The target is adenosylhomocysteinase from Saccharopolyspora shandongensis.

Target sequence: MDHHDTVTVPDSGGVADEMAWIQRNSPLLDSYVRGLVGDGSFQGLRVAVALHIDPKTGFLATVLQDAGAEVVVGGSNPRTTRDDVVAHLRERGIETVGRRGEPVEDWRAGLLSIGDSEPDLVLDDDVELVVLMAEHQPEKLARVRSTPSNRTADTA

Starting minibinder sequence: MEKSAKFGNNKVTVDKDGNVTFTLKDKGVEISIYKDDKALVIVVRLEKEAVVVLIYKGKISIYKP

Co-folded model of the target and the binder:
């Protein structure tokens, strides 16, 4: 007897398949990924990723983990969060906070818990995590390291 | 409503229009800038000292953690 329910379509896709498609269809990213994984460029760093939690973010988080980072992921918008991506990242041992459609209060608390982890680097395209850290955890935000793009923008 | 903060021999000033001016005399000062259409966050740091500037929702805040 088949243990899968009969209403399911055969396994032809999922989060891992979506991430593989992203890797395959992003050849410059794929080449960059191989370099990072090969030399452990993020070894020992805590990296906070505050982006929409979708397969592209999931791929990025796994690349950082494979490069040696301790990755923590939160959503920049709870209305876009994919819960299957959250589950996939947690299965890989990547701390991931948030759920689709969570209340704003829960969402902000989740981002503050990410700031409390004292990240060394922050990826935050909507500036939601950084603003919350500036308001509530400025000493922890002050410890976040400059990126190359921040350095080129920082000269006065 | 101009605001400023000093640390070491350095000064950061934000005027009412959101223009940020840096006077940086110490060696090794690092600046991180985070910006989108709703917010500007600037971190100016040297060793264990820092100033955090937040411009958000029309409000200017300077923190010295």
């Amino acid at each position: 007897m088949d243990h899968h329910d009969t209403v399911t379509v055969p396994d032809s896709g999922g989060v891992a398949d979506e991430m593989a498609w992203i890797q395959r269809n992003s050849p410059l990213l794929d080449s960059y990924v191989r370099g990072l994984v090969g030399d452990g460029s993020f070894q020992g760093l805590r990296v906070a990723v505050a982006l929409h939690i979708d397969p592209k973010t999931g791929f990025l988080a796994t690349v950082l983990q494979d490069a040696g980072a301790e990755v923590v992921v939160g959503g920049s918008n709870p209305r876009t969060t994919r819960d299957d991506v959250v589950a996939h990242l947690r299965e890989r041992g990547i701390e991931t906070v948030g759920r689709r459609g969570e209340p704003v209060e829960d969402w902000r608390a989740g981002l503050l818990s990410i700031g409390d982890s004292e990240p060394d680097l922050v990826l935050d395209d909507d500036v939601e995590l950084v603003v919350l850290m500036a308001e509530h955890q400025p000493e922890k935000l002050a410890r976040v390291r400059s990126t190359p793009s921040n350095r080129t923008a920082d000269t006065a | 409503m101009e605001k400023s903060a000093k640390f070491g021999n350095n000064k950061v000033t934000v005027d009412k229009d959101g223009n940020v001016t840096f006077t940086l005399k110490d060696k090794g000062v690092e600046i991180s800038i985070y910006k989108d259409d709703k917010a500007l966050v600037i971190v100016v740091r040297l060793e264990k000292e820092a100033v955090v500037v937040l411009i958000y929702k029309g409000k200017i805040s300077i923190y010295k953690p």

Every structure and every change in binding described here is computed, and none has been measured.

The first design makes the edits F22L, in the binder's third strand, and S32N, in its fourth, and is favored by the calculation. The starting sequence cannot be placed reliably on the target, but this one can. N32 hydrogen-bonds to the backbone of target V144 and to S146, resting against the latter, while L22 makes no consistent contact. Asparagine's amide reaches farther than a serine hydroxyl and may suit this target loop, although the pair of edits must share the credit. This design becomes the incumbent.

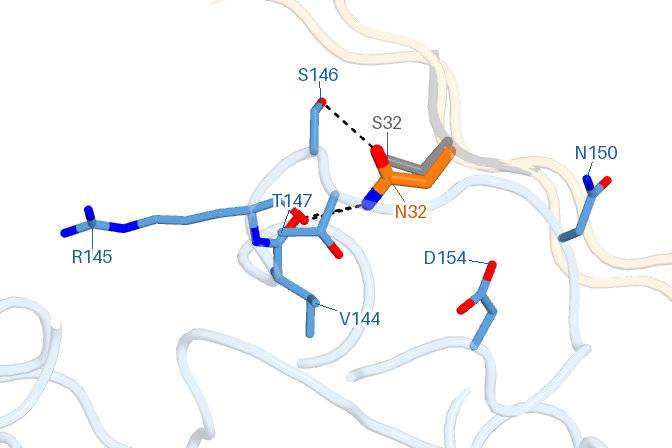
S32N beside target residues V144, R145, S146 and N150, with the old side chain in gray, the new one in orange and the target's residues in blue. In every panel, a dashed line is a polar contact in that particular model; some don't hold up in repeat predictions, and the text doesn't count them.

With A39G in the fifth strand and V53I in the sixth, computed binding goes down sharply. Binder A39 only grazes target V131 in the incumbent and V53 has no lasting contact, yet the variant loses its defined binding mode. Glycine may loosen the strand, or the larger isoleucine may crowd the binder's own core; the contacts do not settle it. Neither edit is kept.

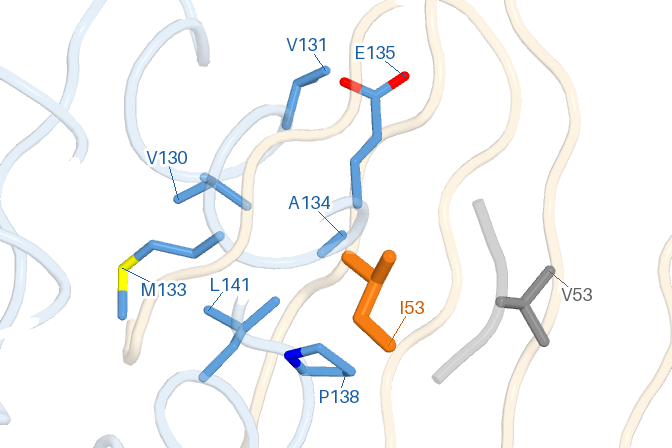
V53I, laid onto the earlier design's pose, near target V130, V131, A134 and L141.

I33S, in the fourth strand, is predicted to be deleterious. The isoleucine just brushes target N150, and with serine the placement of the binder becomes uncertain. So light a contact hardly accounts for that. Isoleucine favors strands and buries well, so it more likely supports the binder's fold, and it stays.

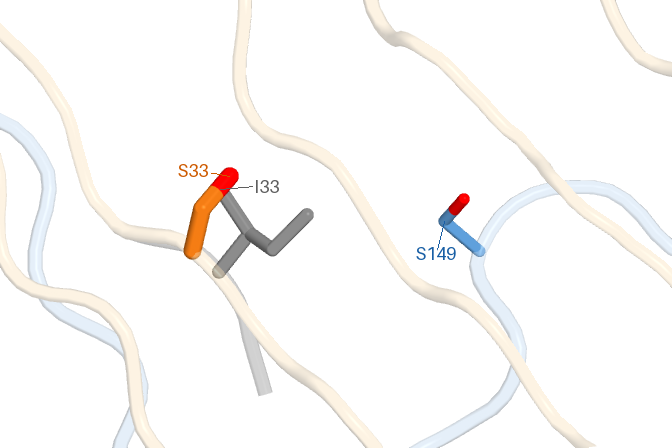
I33S with target S149.

Farther along that strand, D36S comes out far ahead in the prediction. The aspartate lies against target V127, and the serine keeps that contact while also fitting against D126. A plausible reading is that the edit removes a negative charge from beside an acidic target residue, and that the small, neutral side chain lets the strand sit closer. S36 joins the incumbent.

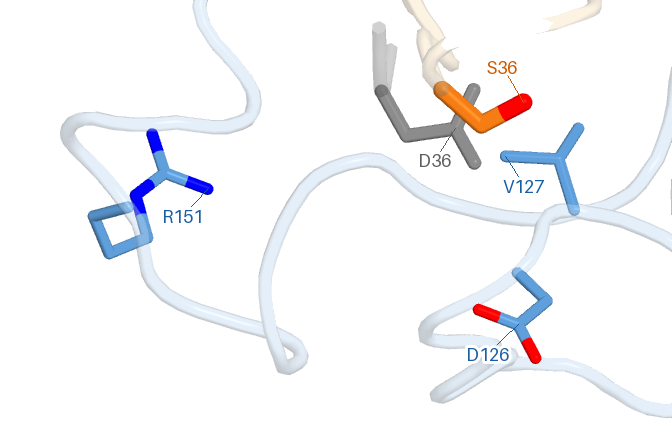
D36S near target D126, V127 and R151.

The next design pairs S36E with L54K, in the sixth strand, and is strongly disfavored by the calculation. In the incumbent, S36 sits against target D126 and V127, and L54 lies on V131, A134 and E135 of a target helix. The variant has no dependable docked position. Glutamate returns a negative charge to the neighborhood of D126, and lysine puts a charge onto a largely nonpolar patch. Either could be responsible, and both are dropped.

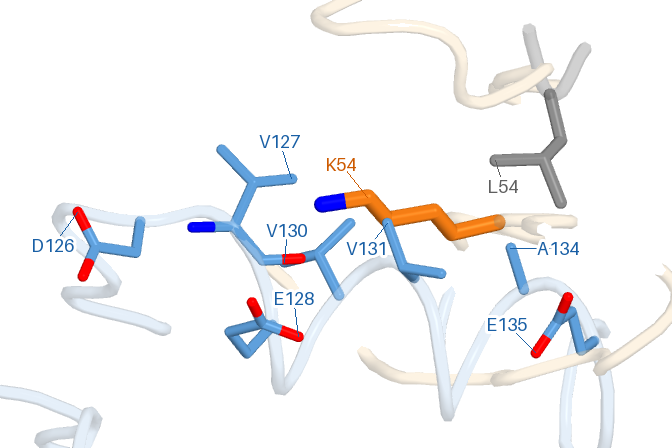
L54K, superimposed on the earlier design's pose, with target V131, A134 and E135 among the residues drawn.

L22F restores the starting residue in the third strand and comes out behind in the prediction. Leucine has no regular target partner, whereas phenylalanine makes a glancing contact with target A156 that brings no net benefit. This isolates one edit of the first design and shows that leucine is preferred in the present background, perhaps because it fits better within the binder. L22 remains.

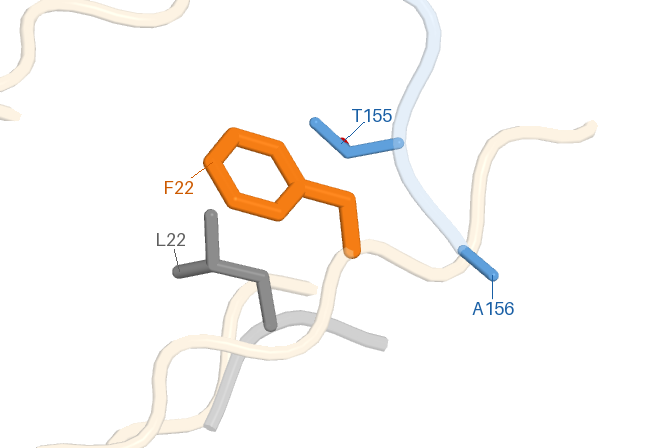
L22F near target T155 and A156.

For V41E, in the fifth strand, computed binding falls steeply. The valine rests on target V130, and with glutamate no convincing complex forms. The neighboring target surface is hydrophobic, so a carboxylate here would probably have to shed its water with no compensating partner. The incumbent keeps its valine.

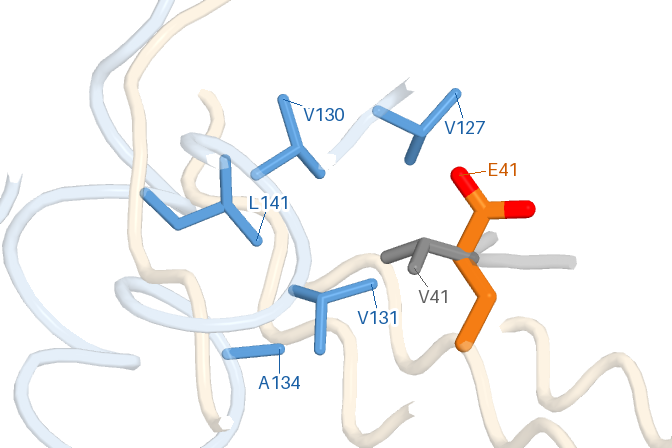
V41E, placed on the earlier design's pose, among target V127, V130, V131, A134 and L141.

V41L together with L46Y, also in the fifth strand, is predicted to be highly deleterious. Binder V41 meets target V130 and L46 has no stable target contact; after the edits, the whole arrangement is in doubt. Leucine preserves the nonpolar character at position 41, but it is longer and lacks valine's strand-favoring branch near the backbone. Shape may therefore matter as well as polarity, though the tyrosine could also be the cause. Both are discarded.

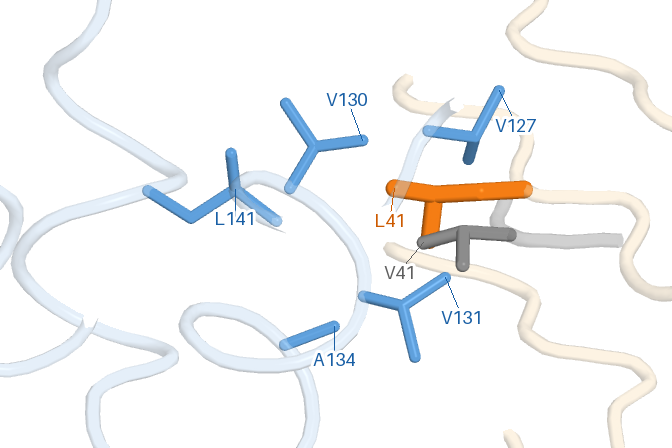
V41L among target V127, V130, V131, A134 and L141.

Y34K, in the fourth strand, comes out far behind in the prediction. The tyrosine spans target V127, V130 and L141, a hydrophobic cluster formed where a loop meets helical residues. With lysine, the binder no longer settles in a reliable position. A narrow, flexible chain ending in a charge is presumably a poor substitute for a broad ring on this surface. Y34 is retained.

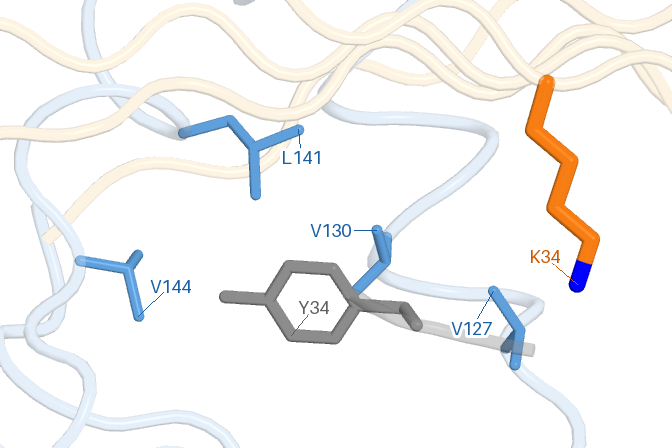
Y34K, overlaid on the earlier design's pose, with target V127, V130, L141 and V144.

The following design combines N32H and Y34T in the fourth strand with P65L at the binder's C-terminus, and computed binding goes down by a large margin. In the incumbent, N32 bonds to the backbone of target V144, Y34 covers V127, V130 and L141, and P65 leans on P138 and E139. The variant yields no trustworthy complex. Threonine is probably too small to replace the ring, which agrees with the lysine result, but the simultaneous edits prevent assigning blame. None is carried forward.

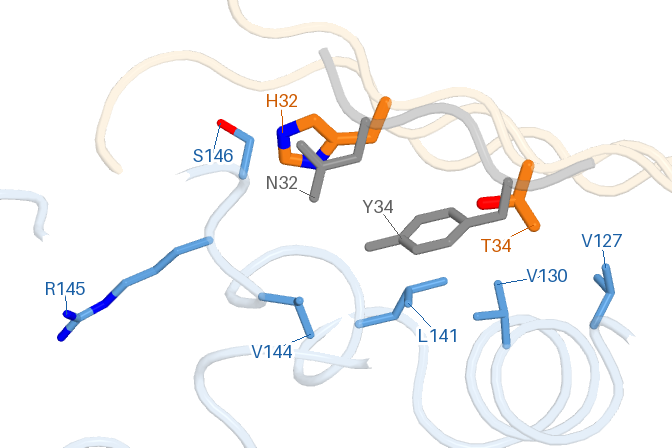
Y34T and N32H with target V127, V130, L141, V144, R145 and S146.

K35V in the fourth strand, with A50Y and L54F in the sixth, is heavily disfavored by the calculation. Beforehand, K35 and A50 make only marginal contact with target V127 and A142, respectively, while L54 sits on V131, A134 and E135. Afterward the binding mode is unresolved. The two aromatic rings may add more bulk than the interface can take. Both replacements of L54 have lost, but each came with other edits, so the case for leucine is only suggestive. The incumbent stands.

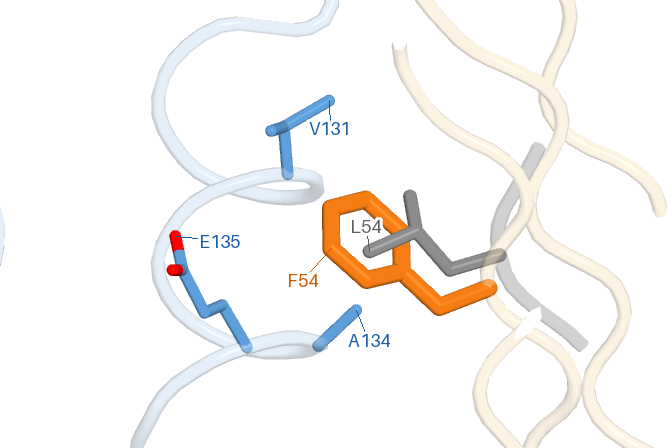
L54F beside target V131, A134 and E135.

E30L, in the fourth strand, is predicted to be deleterious. Neither glutamate nor leucine holds a contact with the target, so the interface offers no direct explanation. The edit may simply trade a well-solvated charge for an exposed hydrophobic group with nothing to cover. E30 stays.

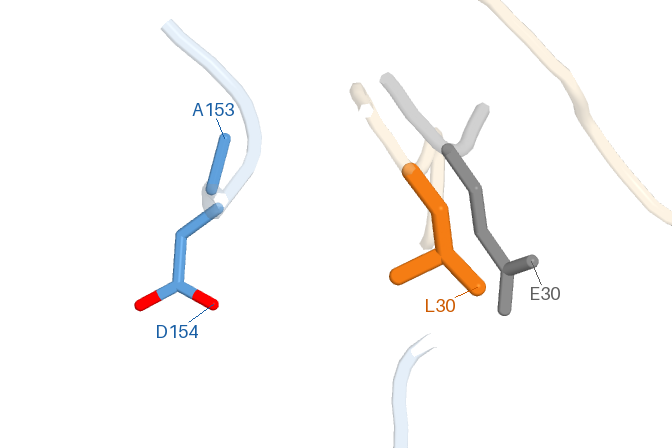
E30L near target A153 and D154.

R45K in the fifth strand and Y56F in the sixth are together predicted to be neutral. Binder R45 hydrogen-bonds to the backbone of target V144, and lysine does the same while also reaching the backbone of A142. Phenylalanine rests on V131 just as tyrosine does. It appears that either long, basic side chain can serve the backbone carbonyls and that the hydroxyl at position 56 is dispensable. With no clear gain, the incumbent keeps R45 and Y56.

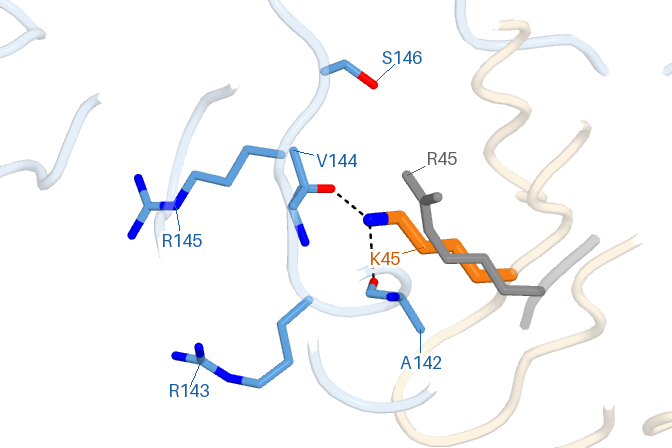
R45K beside the target segment from A142 to S146.

L46F, in the fifth strand, leaves computed binding essentially unchanged. Neither side chain engages the target consistently. Tolerance of a ring here makes V41L the likelier culprit in the earlier pairing with L46Y, although tyrosine's hydroxyl leaves room for doubt. The edit is not adopted.

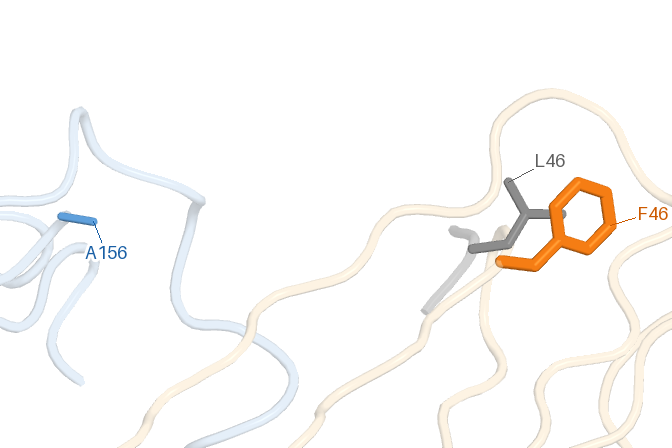
L46F with target A156.

At the preceding position, R45D is disfavored by the calculation. The hydrogen bond to the backbone of target V144 disappears, and aspartate only skims A142. Elsewhere, binder L54 loses its contact with A134, suggesting that the disturbance spreads across the interface. Unlike arginine and lysine, aspartate is short and cannot donate a hydrogen bond to a carbonyl, which would account for all three residues seen here. R45 is kept.

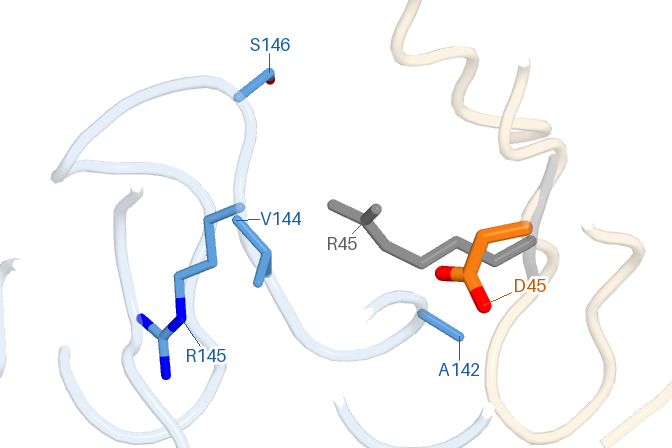
R45D with target A142, V144, R145 and S146.

With T23D in the third strand and G28N in the loop after it, computed binding goes up. Neither position has a persistent target contact before or after, so the contacts do not explain the gain. The edits might stabilize the binder locally, since asparagine often suits turns, but their effects cannot be separated. Both enter the incumbent.

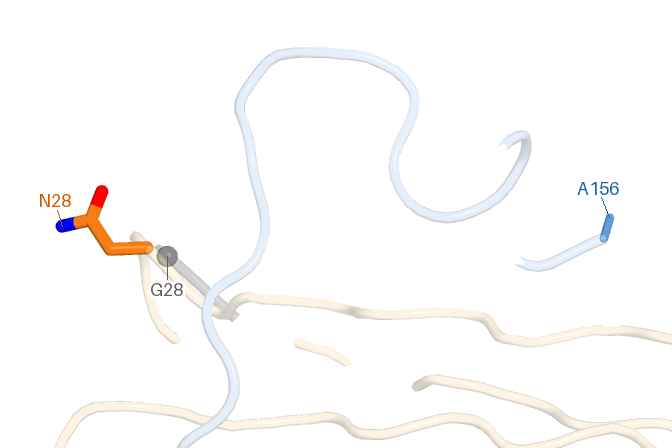
G28N with target A156.

K6E in the first strand, I31V in the fourth and Y63K in the seventh come out ahead in the prediction. Position 6 stays out of contact, and V31 gains a faint touch on target T152. The clearest change is at position 63, where tyrosine lies against target P138. Lysine keeps that contact and adds hydrogen bonds to the backbone of A134 and E135, while binder V41 newly reaches A134. Lysine's aliphatic stem can rest on the proline as its amine serves the helix carbonyls, a likely contribution that the combined edits do not prove. All three are kept.

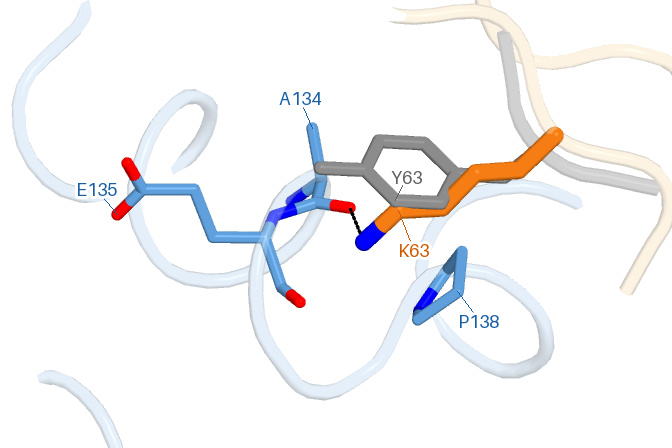
Y63K beside target A134, E135 and P138.

This last design is the best overall. It carries K6E, F22L, T23D, G28N, I31V, S32N, D36S and Y63K, has a confidently modelled interface, and is predicted to bind far better than the starting sequence.

Final sequence: MEKSAEFGNNKVTVDKDGNVTLDLKDKNVEVNIYKSDKALVIVVRLEKEAVVVLIYKGKISIKKP

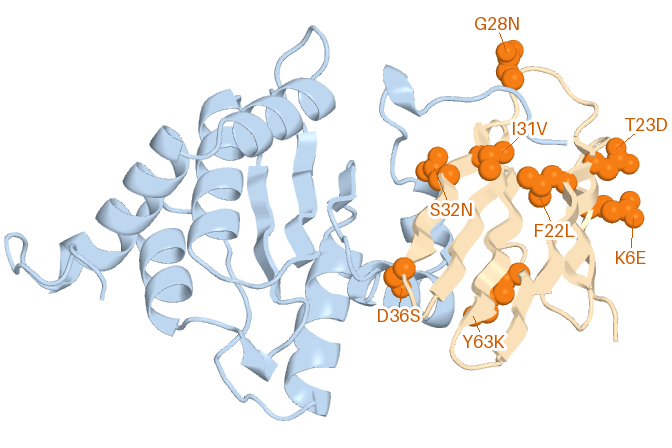
The whole final complex, with the target in pale blue, the binder in pale orange and the side chains that differ from the start as orange spheres.

The predictions favor a binder that lays a hydrophobic sheet face across the target's helical surface and the adjoining V127. Binder Y34 covers target V127, V130 and L141, and V41 meets V130, V131 and A134. Single edits support a broad ring at position 34 and a nonpolar side chain, probably a compact one, at 41. Binder L54 lies on target V131, A134 and E135, and position 56 meets V131 with either tyrosine or phenylalanine. Binder V43 on target L141 and A142, V52 on A134 and P138, and P65 on P138 and E139 complete the surface, though none of these was varied alone.

Around that center, the calculation favors hydrogen-bond donors that reach the target backbone: binder N32 for V144, arginine or lysine at 45 for A142 and V144, and probably K63 for A134 and E135. Beside target D126, position 36 does best with the small, neutral serine. Binder L22, E30 and I33 are worth retaining despite little or no target contact. The changes to avoid are a charge at position 34 or 41, an acidic residue at 36 or 45 and, more tentatively, extra bulk at 41, 50 or 54 or a charge at 54.